The starting design is an 82-residue minibinder that rests its fourth strand, the following loop and its helix against the target, a DUF5655 domain-containing protein from the Terrabacteria group. Every structure and outcome here comes from computation, and none has been measured.

Starting design: MKKRTRTYRFRLPDRDGNIVEQRLVIYVDENGNKYLYVYNEDGELLLSDYYSADDDDEDDEEIFEFYLQLAKQGVILLEDLQ

Target: MSNTNKMIGHFEDKPATQLFYEQVDDGVSHLPGGKKEVHAQASYAVKRKFLWMWAYEQTADGTLYLTVLLDEKWNHPQLHSITQVSANRWNHHVVIKDLESAQSEWLKELLQKGYLFAKK

Predicted complex (target, then binder):
Amino acid sequence: MSNTNKMIGHFEDKPATQLFYEQVDDGVSHLPGGKKEVHAQASYAVKRKFLWMWAYEQTADGTLYLTVLLDEKWNHPQLHSITQVSANRWNHHVVIKDLESAQSEWLKELLQKGYLFAKK
Amino acid sequence: MKKRTRTYRFRLPDRDGNIVEQRLVIYVDENGNKYLYVYNEDGELLLSDYYSADDDDEDDEEIFEFYLQLAKQGVILLEDLQ
């Protein structure tokens, strides 16, 4: 069996993950110029994509994964990791395991940075 | 506008250090919309995404690197996050 899990962008079978997703989604879905697509991830764009959210189909409830794309490297202790994908693009990976993190000010700041980047 | 399909191969160490292979398929339709699919060696779909032709396009190499990093996470990261 493969070690990789299928990514899903809908969370009705994972009530805690769904709750965390809703906190983040509520904060970004109404931003001017924003567009949302749901495929294997829930993704958000303005002129370009800046936020992806997902879970893994076979893992337990209570974890939401997300990535925010910026044109800068933004260091914060709560980030899971930062990956450079091109000369001026960095993905900031976040793992949400509780409601406090889903509602945190540092996450709101990261999301705002992503939105401002996506508008440029 | 001309349709196209590109396929990229990922060689990924799993949590035991074994190399697994995955494929990223990028299909671009006649309007310039991009559809992306990542499959494991067994042909199982692991993720998909969509980029509208109306958005600023990311070039294929940037898309390749992004999904390569997601695939690396999927192979090894789950155990570190338990």

Target residues are always identified as such, and all others are the binder's. Along the strand, Leu46 and Leu47 meet the target's N-terminal segment, while Asp49, Tyr50 and Tyr51 gather around target Lys49. In the loop, Asp55 and Asp56 pair with target Lys35 and Arg48. The helix lays Phe66 and Leu70 on target Trp52 and Trp54. Each mutant is compared with its parent, the best design so far.

Can Leu46→Ile/Leu47→Glu be regarded as beneficial for binding? No, it is predicted to be highly detrimental. In the parent, both leucines touch the target's N-terminal segment, and the Leu46 backbone hydrogen-bonds to target Met7. The mutant has no reliable pose. Placing a charge beside that methionine may be costly, though the altered branching at 46 could also matter.

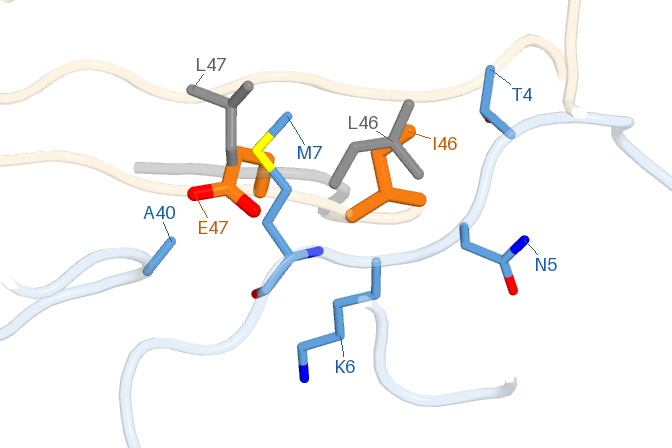
Leu46→Ile/Leu47→Glu on the parent's pose near target Thr4, Lys6 and Met7, with old side chains gray, new ones orange and target residues blue. Throughout, dashed lines are the polar contacts of just the one model drawn; the discussion ignores those that don't recur across predictions.

Is Leu45→Ile/Phe66→Ile worth pursuing? Yes, it is predicted to bind far better, and it becomes the parent. Position 45 only grazes target Lys6 either way. Ile66 keeps the contact with target Trp52 and trades target Asn91 for Val85, while Ser48 and Asp49 gain hydrogen bonds to target Gln41. The smaller side chain may let the binder settle more snugly, but neither substitution is tested alone.

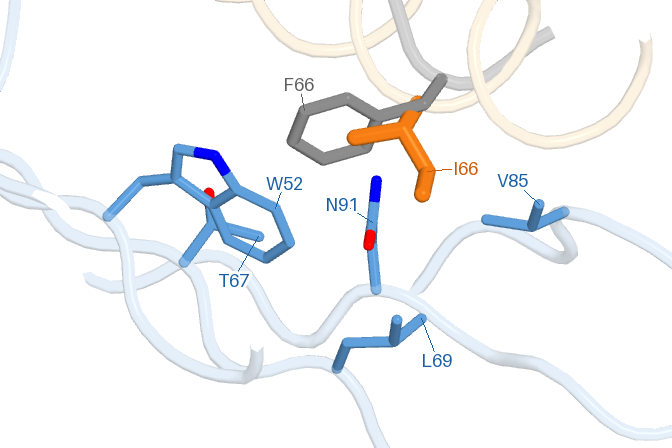
Phe66→Ile among target Trp52, Val85 and Asn91.

Is Glu44→His/Asp80→His a gain or a loss? Seemingly neither: predicted binding is about the same, and the parent stays. Both positions merely skim the target before and after, 44 at its N-terminus and 80 at target His80, so there is probably little to disturb.

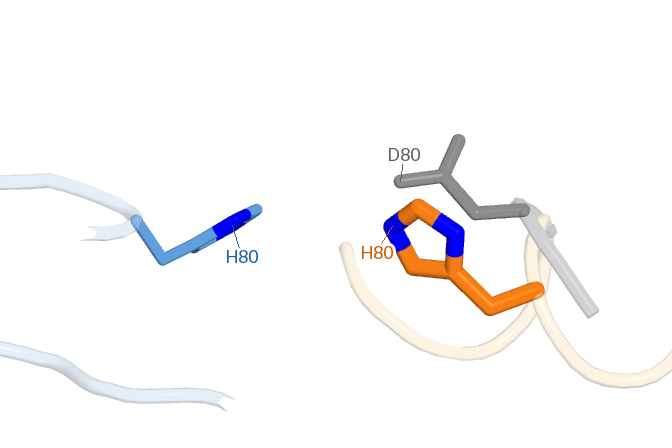
Asp80→His beside target His80.

Does Glu44→Met/Asp56→Ser benefit binding? No, the prediction is much worse, with no dependable pose. Glu44 is peripheral in this parent, but Asp56 forms a salt bridge with target Arg48 and pairs backbones with target Lys47. Serine cannot supply that charge, a plausible cause, although the methionine may contribute.

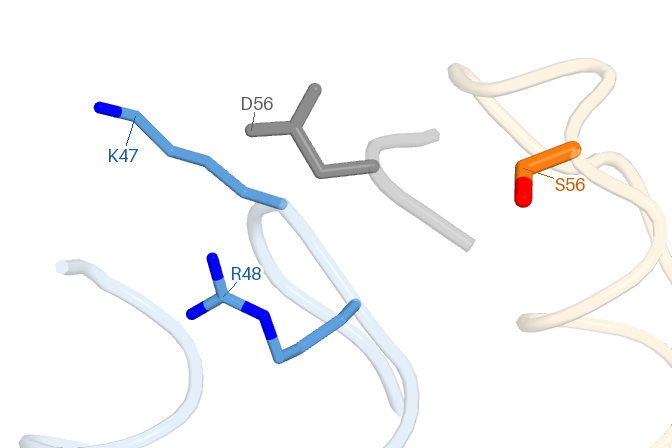
Asp56→Ser on the parent's pose, with target Lys47 and Arg48.

Does Tyr51→Gln/Asp56→Asn merit following up? No, it is expected to bind far worse. Tyr51 lay against target Lys49, and Asp56 held target Arg48. The binder now adopts a different pose in which neither replacement keeps a steady contact. Asparagine preserves aspartate's shape without its charge, suggesting that charge matters here, but the aromatic ring is lost at the same time.

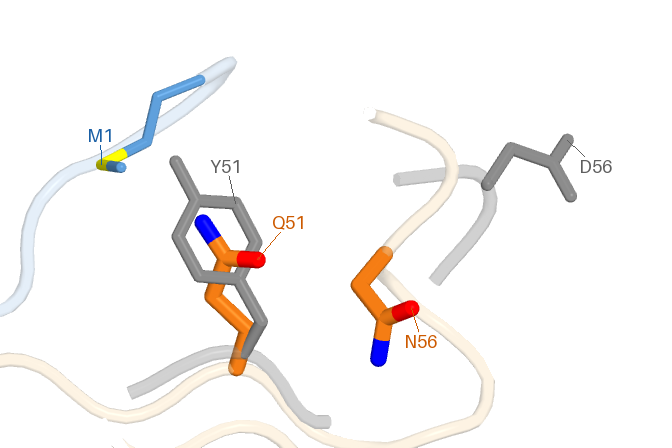
Tyr51→Gln/Asp56→Asn, with the parent laid onto the new pose and target Met1 drawn.

Is Glu62→Lys/Leu77→Gln a gain or a loss? Seemingly a large loss in predicted binding, and the pose becomes uncertain. Glu62 hydrogen-bonded to target Ser86, and Leu77 nestled against target Tyr65, His80 and Val95. Lysine brings positive charge toward target Arg89, while glutamine makes a hydrophobic contact polar. This mutant alone cannot separate the effects.

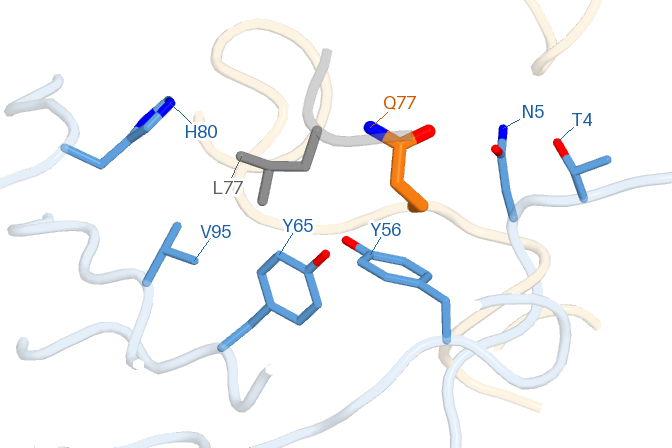
Leu77→Gln on the parent's pose, near target Tyr65, His80 and Val95.

Can Gln73→Phe/Leu81→Glu be considered beneficial? Yes, predicted binding improves, and this becomes the parent. Gln73 hydrogen-bonded to target Ser81 and touched target His93. Phenylalanine gives up the bond but spreads across target Trp54, His80, His93, Val94 and Val95, while position 81 loosens its contact with target Thr59. Filling that largely aromatic and hydrophobic patch is the likelier source of the gain.

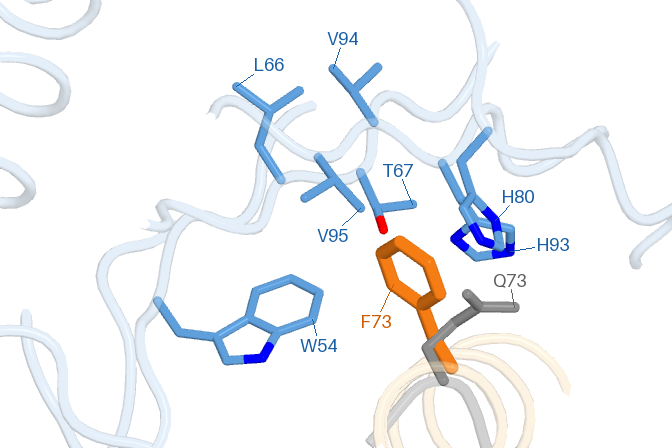
Gln73→Phe among target Trp54, His80, His93 and Val95.

Is Leu46→Asp/Tyr67→Gln worth pursuing? No, it is predicted to bind much worse, and no convincing pose emerges. Leu46 rested on target Thr4 and Lys6, while Tyr67 both leaned on and hydrogen-bonded to target Trp52. Smaller polar replacements probably strip useful nonpolar surface from both places.

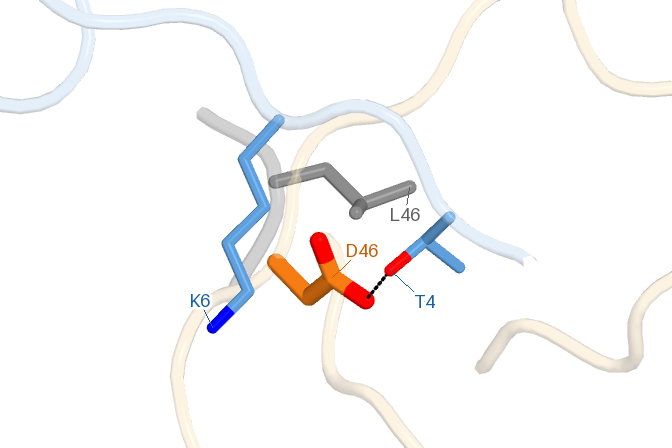
Leu46→Asp beside target Thr4 and Lys6.

Would you call Leu46→Arg/Tyr67→His a gain or a loss? Seemingly a heavy loss, as modelled. The pose shifts, and Arg46 retains target Thr4 but loses target Lys6 and the backbone bond to target Met7. His67 hardly reaches target Trp52. Neither charge has helped at 46, though position 67 changes in both mutants and may share the responsibility.

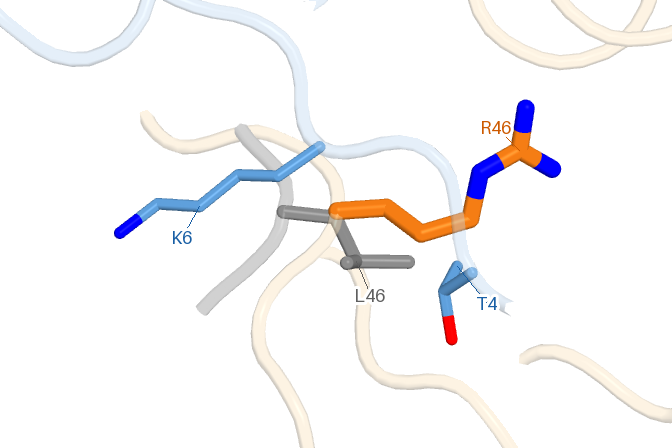
Leu46→Arg beside target Thr4 and Lys6.

Is Leu47→Met/Gln69→Ser beneficial for engaging the target? Yes, binding is predicted to improve, and the pair is carried forward. Met47 stays on target Met7 but leaves target Gln41. Gln69 hydrogen-bonded to target Thr83, Gln84 and Asn91, whereas serine bonds to target Asn91 and His93. The Ile66 backbone also gains a bond to target Asn91, so the shorter side chain may let the helix approach more closely, although Met47 could contribute too.

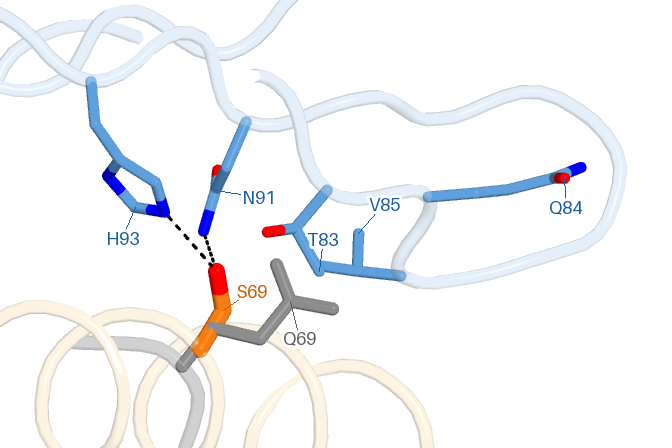
Gln69→Ser among target Thr83, Gln84, Asn91 and His93.

Is Arg15→Tyr/Asp55→Glu worth taking further? Not for binding, which is predicted to be essentially unchanged, so the parent stands. Tyr15 rests on target Asn3, which arginine only brushed. The longer acid at 55 switches its salt bridge from target Lys35 to Lys49, apparently an even exchange.

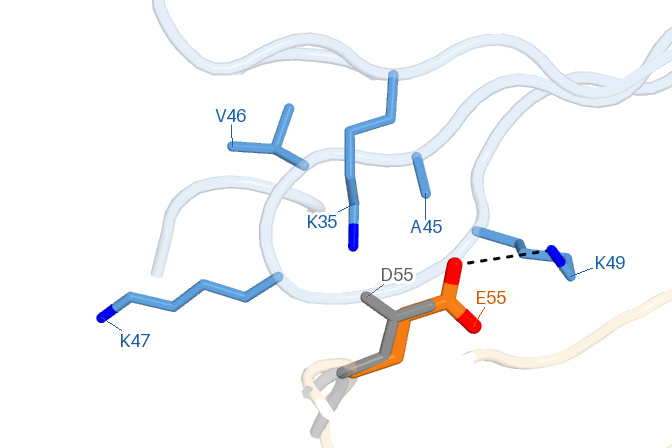
Asp55→Glu near target Lys35 and Lys49.

Is Asn40→His/Asp42→Glu a gain or a loss? Seemingly a large loss, by the prediction. Asn40 hydrogen-bonded to target Thr4, and Asp42 grazed target Met1. Neither replacement holds a steady contact, and Tyr50 leaves target Glu37. These modest changes do not fully explain so large a drop.

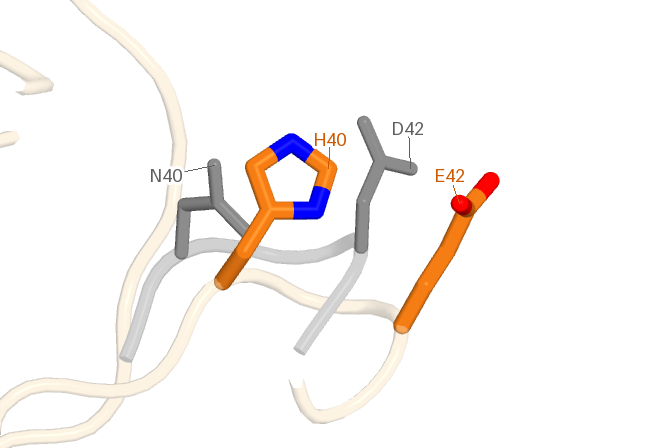
Asn40→His/Asp42→Glu, with the parent laid onto the new pose and no target residue close enough to draw.

Can Glu58→Gln/Leu70→Tyr be regarded as helpful? No, it is predicted to be detrimental. Gln58 loses the salt bridge to target Arg89. Tyr70 stays on target Trp52 and Trp54 but exchanges target Thr67 for Met7, and the hydrogen bonds of Ser48 and Asp49 rearrange. The larger ring may be nudging the neighbouring strand.

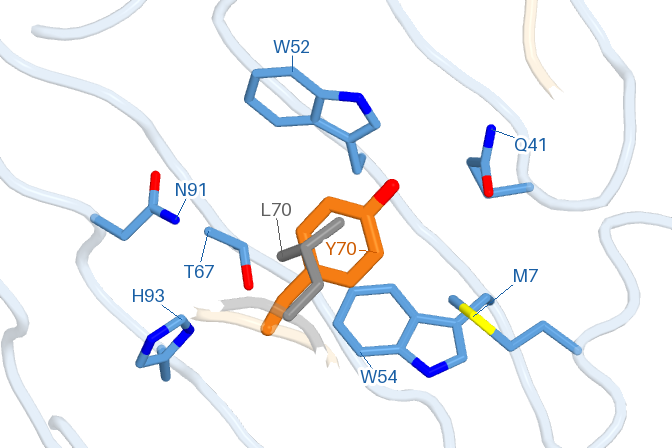
Leu70→Tyr among target Met7, Trp52, Trp54 and Thr67.

Is Glu58→Ala/Leu77→Gln worth pursuing? Not for binding: the prediction hardly moves, and the parent is kept. Ala58 gives up target Arg89, while Gln77 keeps target Tyr65, adds target Val95 and hydrogen-bonds to target His80. Either both substitutions are mild or they cancel. Glutamine can evidently fit at 77, which points toward Lys62 in the earlier loss, though that parent was different.

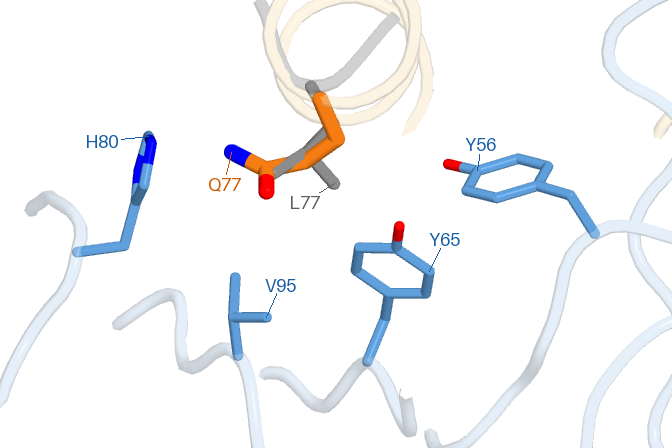
Leu77→Gln near target Tyr65, His80 and Val95.

Does Glu44→Phe/Glu58→Ala amount to a gain or a loss? Seemingly a severe loss in computed binding. In this parent Glu44 hydrogen-bonds to target Ser2, whereas phenylalanine finds no steady partner, and Ala58 again forfeits its salt bridge. Since Ala58 was tolerated alongside Gln77, Phe44 is the stronger suspect. Position 44 may prefer polar residues, given that histidine was accepted and methionine also accompanied a large loss.

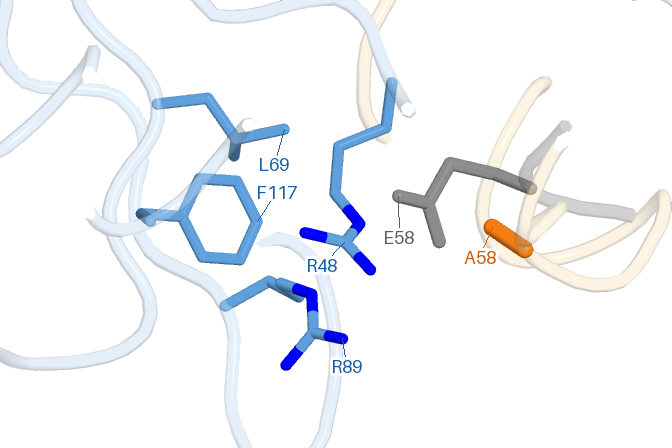
Glu58→Ala near target Arg48 and Arg89.

Does Leu46→Phe/Glu58→Tyr benefit binding? No, it is predicted to do considerable harm. Phe46 keeps the backbone bond to target Met7 and reaches target Tyr56, but leaves target Thr4. Tyr58 replaces its salt bridge with packing against target Arg48, Leu69 and Arg89. Meanwhile Asp56 loses its hold on target Lys47, suggesting that the added bulk displaces existing contacts.

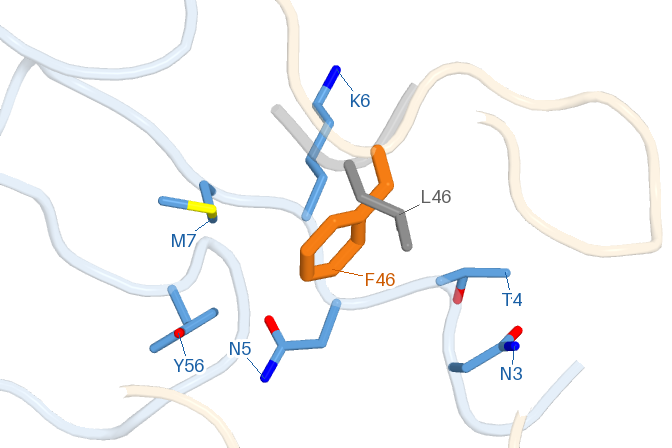
Leu46→Phe among target Thr4, Lys6, Met7 and Tyr56.

Does Glu62→Gln/Phe73→His deserve pursuit? No, it is expected to bind far worse. Gln62 loses the hydrogen bond to target Ser86. His73 retains target Trp54, His80 and His93 but no longer reaches target Tyr65 or Val95. Both the missing charge and the smaller, more polar ring are plausible costs.

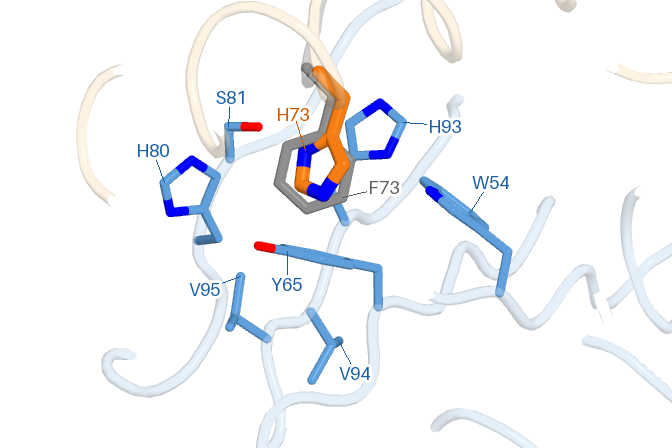
Phe73→His among target Trp54, Tyr65, His80, His93 and Val95.

Is Glu62→His/Glu81→Asp a gain or a loss? Seemingly a large loss in predicted binding. His62 leaves target Ser86 for target Trp52, Leu69, Val85, Arg89 and Asn91. The shorter Asp81 loses the hydrogen bond that Glu81 makes to target Tyr65 in this parent. The pose shifts, and Leu46 and Met47 part from target Met7, so the new contacts appear to come at the strand's expense.

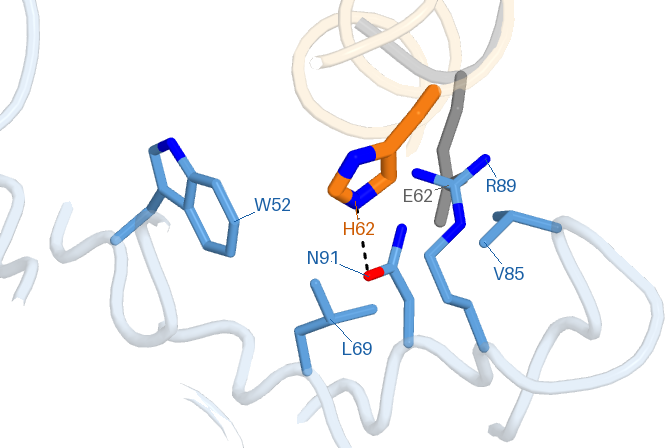
Glu62→His, with the parent laid onto the new pose, near target Trp52, Val85, Arg89 and Asn91.

The best design overall carries Leu45→Ile/Leu47→Met/Phe66→Ile/Gln69→Ser/Gln73→Phe/Leu81→Glu. It is predicted to bind far better than the start, with a confidently modelled interface.

Final design: MKKRTRTYRFRLPDRDGNIVEQRLVIYVDENGNKYLYVYNEDGEILMSDYYSADDDDEDDEEIFEIYLSLAKFGVILLEDEQ

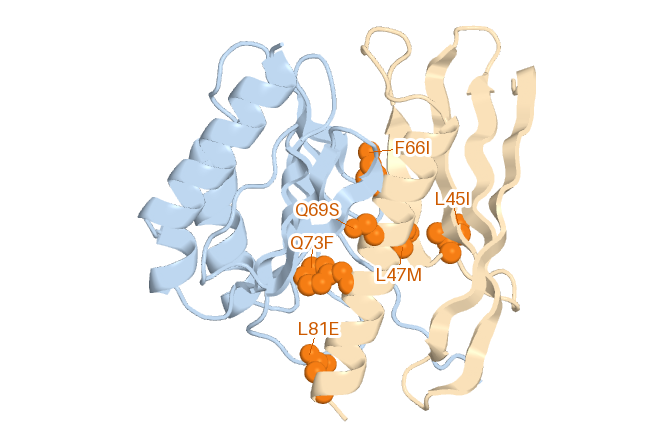
The whole final complex, with the target pale blue, the binder pale orange and side chains that differ from the start as orange spheres.

Because substitutions come in pairs, the preferences at single positions are inferences. On the helix, the predictions favor medium-sized aliphatic residues at 66 and 70 against the target's tryptophans, tyrosine at 67, a small hydrogen-bonding residue at 69, and phenylalanine at 73 between target Trp54, His93 and Val95. On the strand, they favor leucine at 46, with its backbone paired to target Met7, a nonpolar residue such as methionine at 47, and retaining Asp49, Tyr50 and Tyr51 around target Lys49.

Among polar contacts, they favor keeping Asp56 against target Arg48, Glu62 at target Ser86, Asn40 at target Thr4 and a polar residue at 44. Either acid serves at 55, and positions 15, 77 and 80 allow some variation, as does 58 with alanine. They disfavor removing the negative charge at 56 or 62, introducing charge at 46 or 47, and adding bulky rings at 44, 46, 58 or 70, where any new contacts come with the loss of established ones.